# Designing a nanobody against NrdH-redoxin

The target is NrdH-redoxin from Kocuria: MSTLPAGPAVTLLTRPGCHLCEAARAAVARVTGDLGLGWTELDVDQDPELARRHAEEIPVVLVDGVPRDFWQIDERRLTRLLRERLAG

The starting nanobody, numbered sequentially along its chain: EVQLVESGGGLVQPGRSLTLSCAASGFTFSLSPMGWYRQAPGKQRELVAAIRSSRTNYADSVKGRFTISRDNAKNSIYLQMNSLRPEDTALYYCAADSYALKKSYWGQGTQVTVSS

Every structure and outcome here is a model's prediction, not an experimental finding.

## Variant 1

Problem: The starting design has no reliably placed contacts. What happens when its CDR2 changes Ile51 to Leu and Asn57 to Thr?

Solution: The variant ranks lower, and the start remains the working design. Neither docks convincingly, so contacts cannot explain the difference.

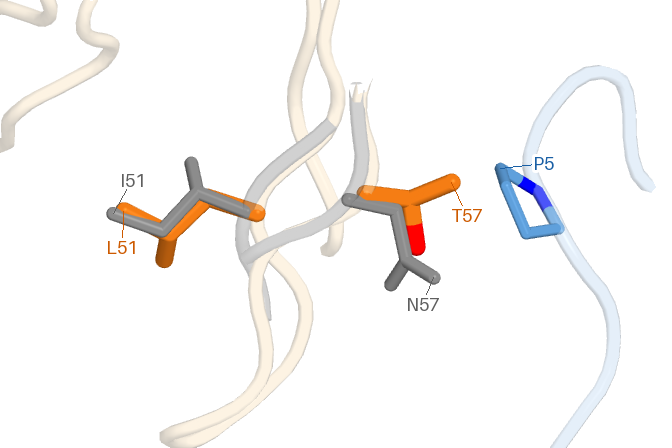
Ile51 to Leu and Asn57 to Thr with target Pro5, the old binder overlaid on the new pose (old side chains gray, new orange, target blue). These views use one predicted model apiece and draw its polar contacts as dashes; the description keeps to bonds found in a majority of the models.

## Variant 2

Problem: With still no dependable contacts, what comes of changing Ala50 to Tyr and Tyr58 to His in CDR2?

Solution: The prediction is about level, and neither substitution is kept. The binder's placement stays uncertain.

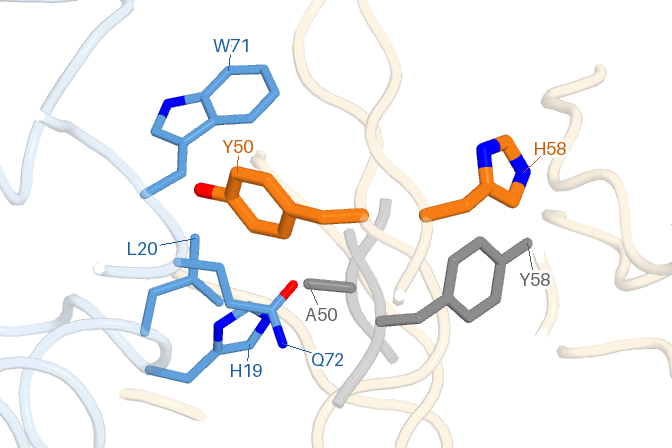
Ala50 to Tyr and Tyr58 to His with target His19, Leu20, Trp71 and Gln72.

## Variant 3

Problem: CDR2 changes Arg52 to His and Arg55 to Tyr, and CDR3 changes Asp97 to Thr. None has an established partner. How does the variant fare?

Solution: It comes out behind and is dropped. With no trustworthy pose, the cause is unclear.

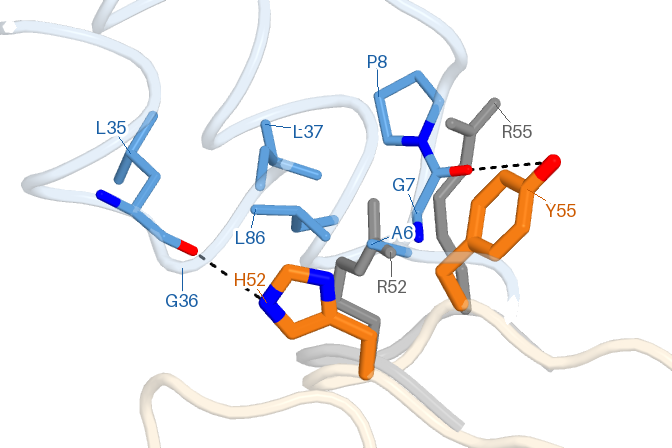
Arg52 to His and Arg55 to Tyr with target Pro8, Leu35, Leu37 and Leu86, the old binder overlaid on the new pose.

## Variant 4

Problem: What follows from Ala50 to Val in CDR2 and Tyr99 to Arg in CDR3, where neither old residue has a defined contact?

Solution: The pair ranks higher and gives a new working design, now with a credible pose. Val50 rests against target Leu20 and Trp71, and its extra nonpolar bulk plausibly suits that patch. Arg99 lies against target Arg15 despite their like charges. Neither substitution can be credited alone.

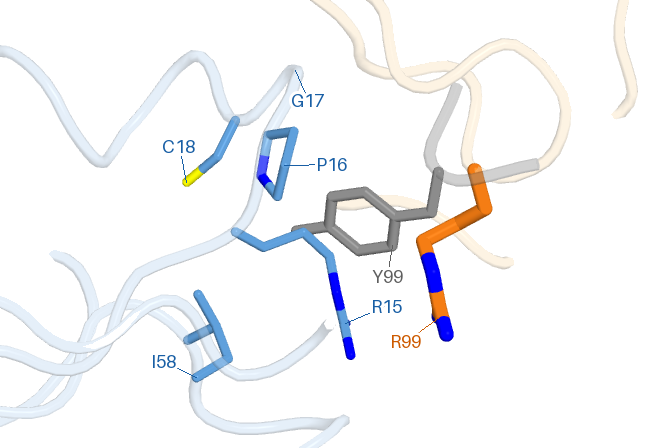
Tyr99 to Arg with target Arg15, Pro16, Gly17, Cys18 and Ile58.

## Variant 5

Problem: The binder changes Gly35 to Ser in CDR1, Arg52 to His in CDR2 and Ala96 to Tyr in CDR3. Gly35 and Ala96 graze target His19. Arg52 forms a salt bridge with target Glu56, touches Trp71 and hydrogen-bonds to the Ala55 and Glu56 backbone. What is the effect?

Solution: The variant falls far behind and is discarded. Its pose becomes uncertain, perhaps through crowding near target His19 or uncompensated loss of the arginine's contacts.

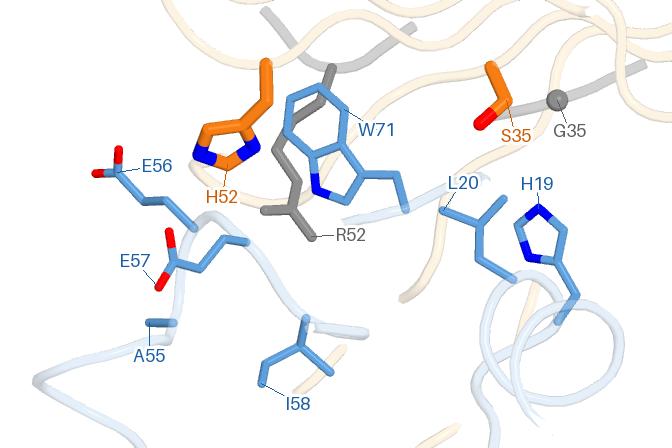
Arg52 to His and Gly35 to Ser with target His19, Ala55, Glu56 and Trp71.

## Variant 6

Problem: Met34 in CDR1 brushes target His19, and Asn57 in CDR2 sits against target Trp71. What do Met34 to His and Asn57 to Ser do?

Solution: The ranking hardly moves, and the working design stays. His34 keeps the faint contact, while Ser57 hydrogen-bonds to target Gln72, possibly offsetting the lost packing.

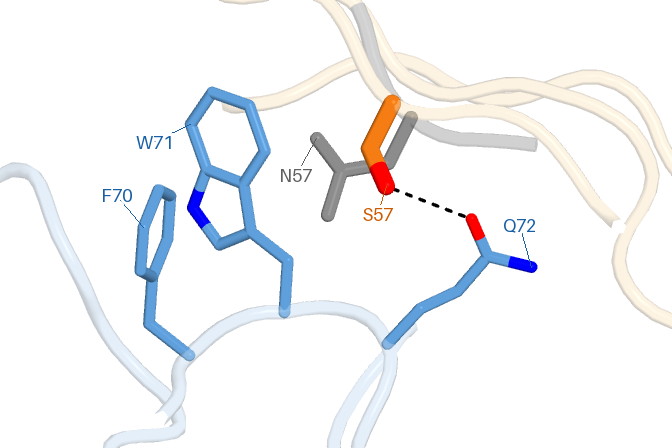
Asn57 to Ser with target Phe70, Trp71 and Gln72.

## Variant 7

Problem: CDR2 changes Arg52 to Thr and Tyr58 to Asn, and CDR3 changes Ser104 to Asn. Arg52 pairs with target Glu56, Tyr58 skims target Gln72, and Ser104 hydrogen-bonds to the target backbone at Gly17, Cys18 and His19. Where does this rank?

Solution: It ranks far lower and is not kept. No reliable pose remains. Threonine cannot replace the salt bridge, and asparagine may fit poorly against the target loop, but these effects cannot be separated.

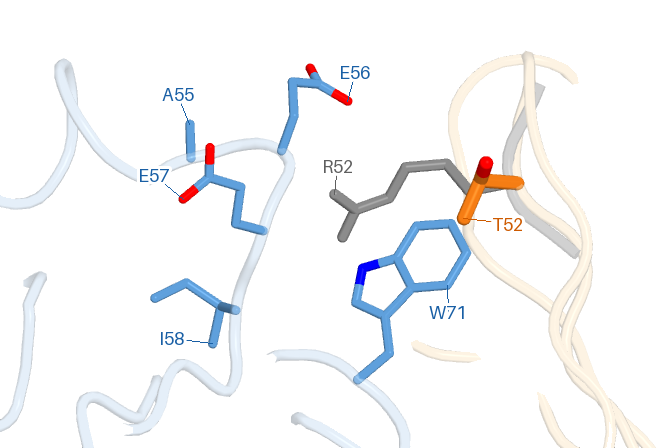
Arg52 to Thr, overlaid on the earlier pose, with target Ala55, Glu56, Glu57, Ile58 and Trp71.

## Variant 8

Problem: Gly35 in CDR1 just reaches target His19, while Arg55 and Asn57 in CDR2 lean on target Trp71. What about Gly35 to Leu, Arg55 to Tyr and Asn57 to Thr?

Solution: Together they are predicted to weaken binding greatly and are dropped. The binder loses its defined placement. As in variant 5, there may be little room for a side chain at position 35, though the CDR2 changes could also be responsible.

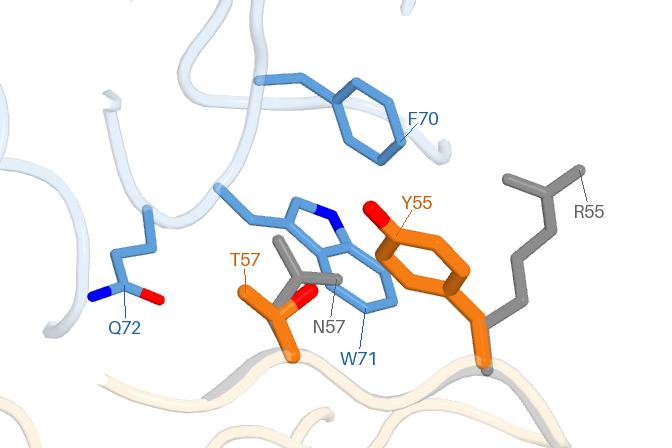
Arg55 to Tyr and Asn57 to Thr, overlaid on the earlier pose, with target Phe70, Trp71 and Gln72.

## Variant 9

Problem: In CDR3, Arg99 lies against the like-charged target Arg15, and Ser104 bonds to the target backbone from Gly17 to His19. How do Arg99 to Ile and Ser104 to His fare?

Solution: They come out far behind, leaving the working design unchanged. The docking is no longer dependable. A bulky ring at position 104 may cost more than removing any charge repulsion gains.

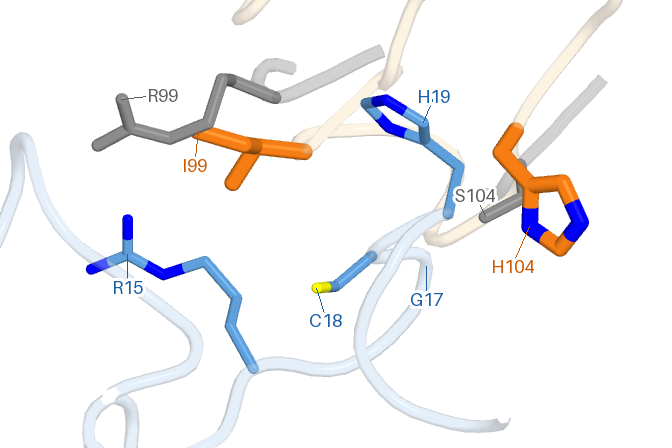
Ser104 to His and Arg99 to Ile with target Arg15, Gly17, Cys18 and His19.

## Variant 10

Problem: Met34 in CDR1 lightly touches target His19, and Arg55 in CDR2 rests on target Trp71. What results from Met34 to Val and Arg55 to Leu?

Solution: Predicted binding is essentially unchanged, and neither is adopted. Val34 still grazes His19, Leu55 only skims Trp71, and the binder's Ala95 backbone gains a hydrogen bond to His19. Small gains and losses may cancel.

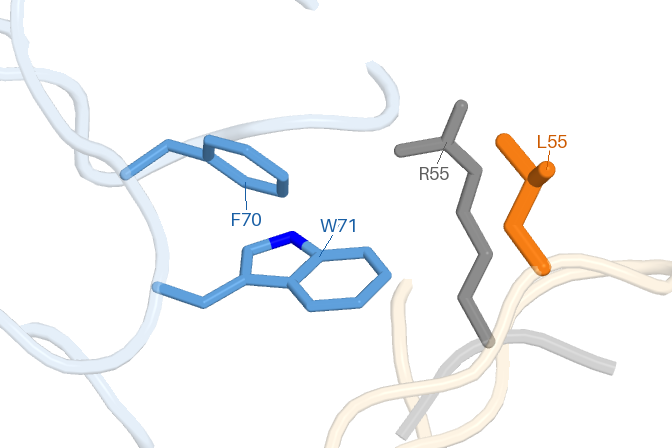
Arg55 to Leu with target Phe70 and Trp71.

## Variant 11

Problem: Arg55 in CDR2 contacts target Trp71, while Lys102 in CDR3 lies against target Pro16 and forms a salt bridge with target Asp45. What happens with Arg55 to Ser and Lys102 to Arg?

Solution: The variant ranks far lower and is set aside. It has no convincing pose. Since arginine preserves the charge at 102, a likelier cause is that serine at 55 is too small to cover Trp71.

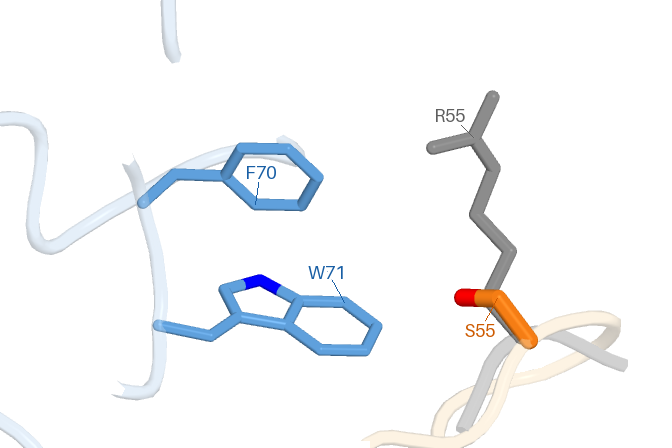
Arg55 to Ser, overlaid on the earlier pose, with target Phe70 and Trp71.

## Variant 12

Problem: Pro33 in CDR1 touches target Leu20, and its backbone hydrogen-bonds to target His19. The backbone of Ala59 in CDR2 bonds to target Gln72. What do Pro33 to Thr and Ala59 to Tyr change?

Solution: The prediction is roughly a tie, so the working design stands. Thr33 preserves proline's contacts. Tyr59 merely brushes Gln72, but binder Arg52 gains a hydrogen bond to the target's Ile58 backbone, perhaps compensating.

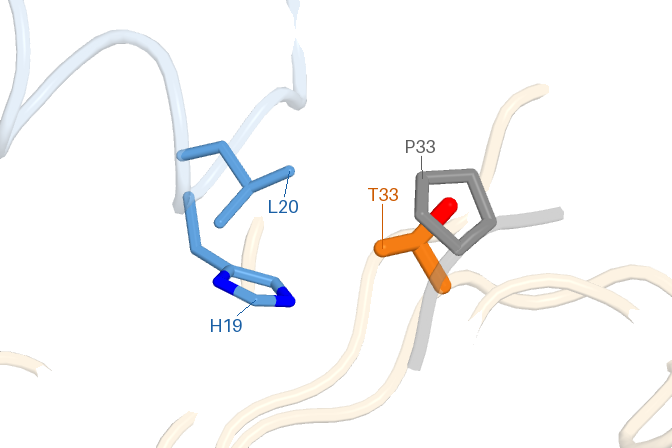
Pro33 to Thr with target His19 and Leu20.

## Variant 13

Problem: CDR2 changes Asn57 to Trp, and CDR3 changes Asp97 to Phe and Lys102 to Tyr. Asn57 meets target Trp71, Asp97 lines the target's Gly17 to His19 loop and bonds to its backbone, and Lys102 pairs with target Asp45. How do the aromatics fare?

Solution: They come out behind and are not carried forward. The pose turns unreliable, possibly because these large rings cannot reproduce the aspartate's hydrogen bond or the lysine's salt bridge.

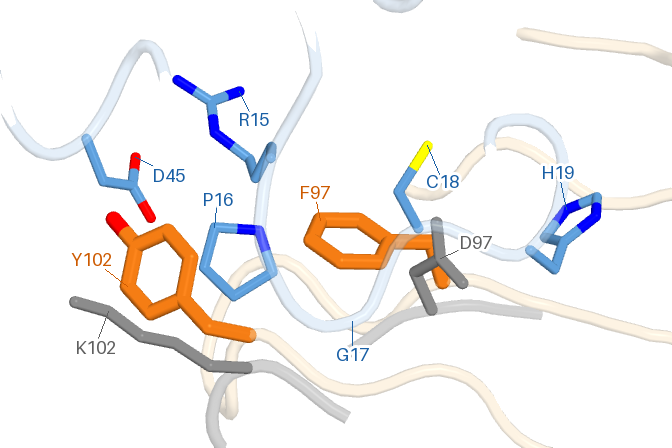
Asp97 to Phe and Lys102 to Tyr, overlaid on the earlier pose, with target Arg15 through His19 and Asp45.

## Variant 14

Problem: The binder changes Ser32 to Asp in CDR1, Arg52 to Gly in CDR2 and Lys102 to Arg in CDR3. Ser32 has no steady partner, Arg52 engages target Ala55, Glu56 and Trp71, and Lys102 meets target Pro16 and Asp45. What is the effect?

Solution: The variant comes out far ahead in the prediction and becomes the working design. Asp32 forms a salt bridge with target Arg15, and Arg102 keeps lysine's contacts. Gly52 scarcely reaches the target, but binder Ser53 now hydrogen-bonds to target Glu56, and binder Arg55 forms a salt bridge with target Glu57.

Glycine may let CDR2 settle against these acidic residues in a way histidine and threonine do not, while Asp32 may ease repulsion between binder Arg99 and target Arg15. The credit belongs to the combination.

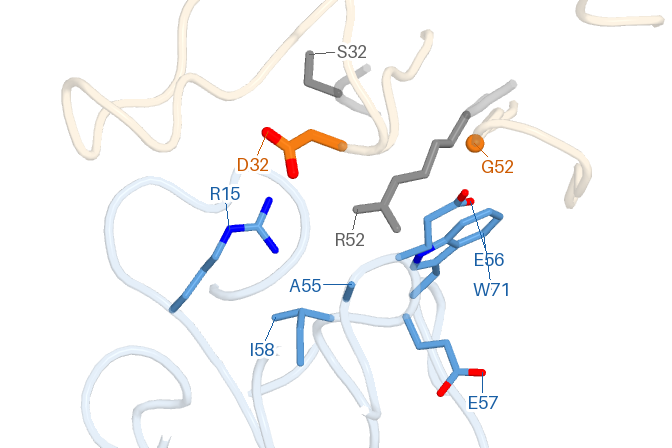
Arg52 to Gly and Ser32 to Asp with target Arg15, Glu56, Glu57 and Trp71.

## Variant 15

Problem: CDR1 changes Leu31 to Pro and Asp32 to His, and CDR3 changes Ser104 to Ala. Leu31 grazes target Glu56, Asp32 pairs with target Arg15, and Ser104 bonds to the target backbone from Gly17 to His19. How does this compare?

Solution: It ranks lower and is dropped. Pro31 sits more firmly on Glu56, but His32 has no steady partner. Ala104 touches His19 and hydrogen-bonds only to Gly17, backbone to backbone. Hydrogen bonds from the binder's Ser53 backbone to target Glu56 and from Arg99 to target Ala55 also vanish. The polar losses probably outweigh the added packing.

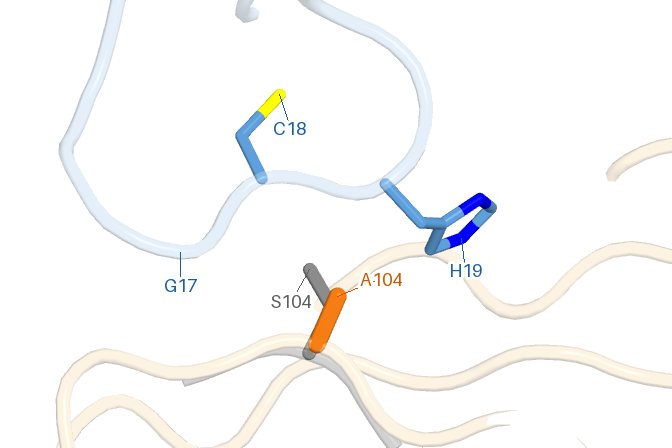
Ser104 to Ala with target Gly17, Cys18 and His19.

## Variant 16

Problem: Val50 in CDR2 touches target Leu20 and Trp71. In CDR3, Ala100 has no stable contact, and Ser104 bonds to the target's Gly17 to His19 backbone. What follows from Val50 to Ala, Ala100 to Pro and Ser104 to Ala?

Solution: The set is predicted to weaken binding and is not kept. Ala50 loses Leu20, Pro100 finds no partner, and the same hydrogen bonds disappear as in variant 15. Binder Asn57 gains contact with Trp71, while binder Asp60 approaches the like-charged target Asp74. Reduced packing and the missing serine hydroxyl may both contribute.

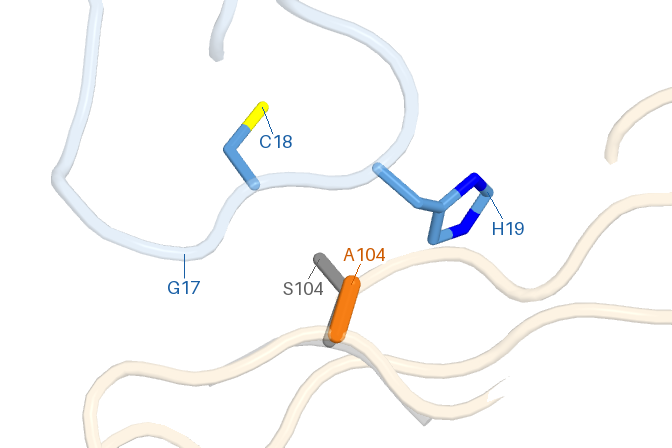
Ser104 to Ala beside target Gly17, Cys18 and His19.

## What this target wants from a binder

The best design overall is variant 14: EVQLVESGGGLVQPGRSLTLSCAASGFTFSLDPMGWYRQAPGKQRELVAVIGSSRTNYADSVKGRFTISRDNAKNSIYLQMNSLRPEDTALYYCAADSRALRKSYWGQGTQVTVSS

It carries Ser32 to Asp, Ala50 to Val, Arg52 to Gly, Tyr99 to Arg and Lys102 to Arg. It ranks far above the start, with moderate confidence in its modelled interface.

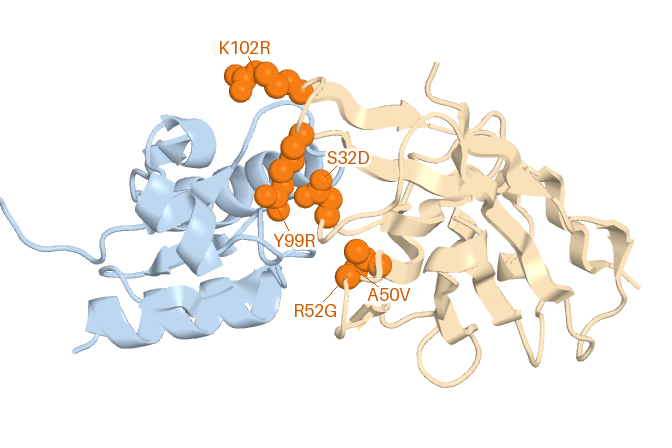
The final complex, with the target pale blue, the binder pale orange and side chains that differ from the start as orange spheres.

The predictions favor compact polar side chains, Asp97 and Ser104, that hydrogen-bond to the target's Gly17 to His19 loop, with binder Pro33, Tyr37, Ala95 and Trp106 surrounding His19. The target's Leu20 and Trp71 patch suits nonpolar packing from binder Pro33, Leu47 and Val50.

Around this core, they favor complementary charges: Asp32 for target Arg15, Arg55 for target Glu57, and a positive residue at 102 for target Asp45. Arg55 also covers target Phe70 and Trp71, while Ser53, beside Gly52, bonds to target Glu56.

Because substitutions always come in groups, the cautions are inferences. The predictions argue against enlarging binder Gly35, replacing Asp97 or Ser104, shrinking Val50, removing the charge from Asp32, and putting serine or tyrosine at position 55.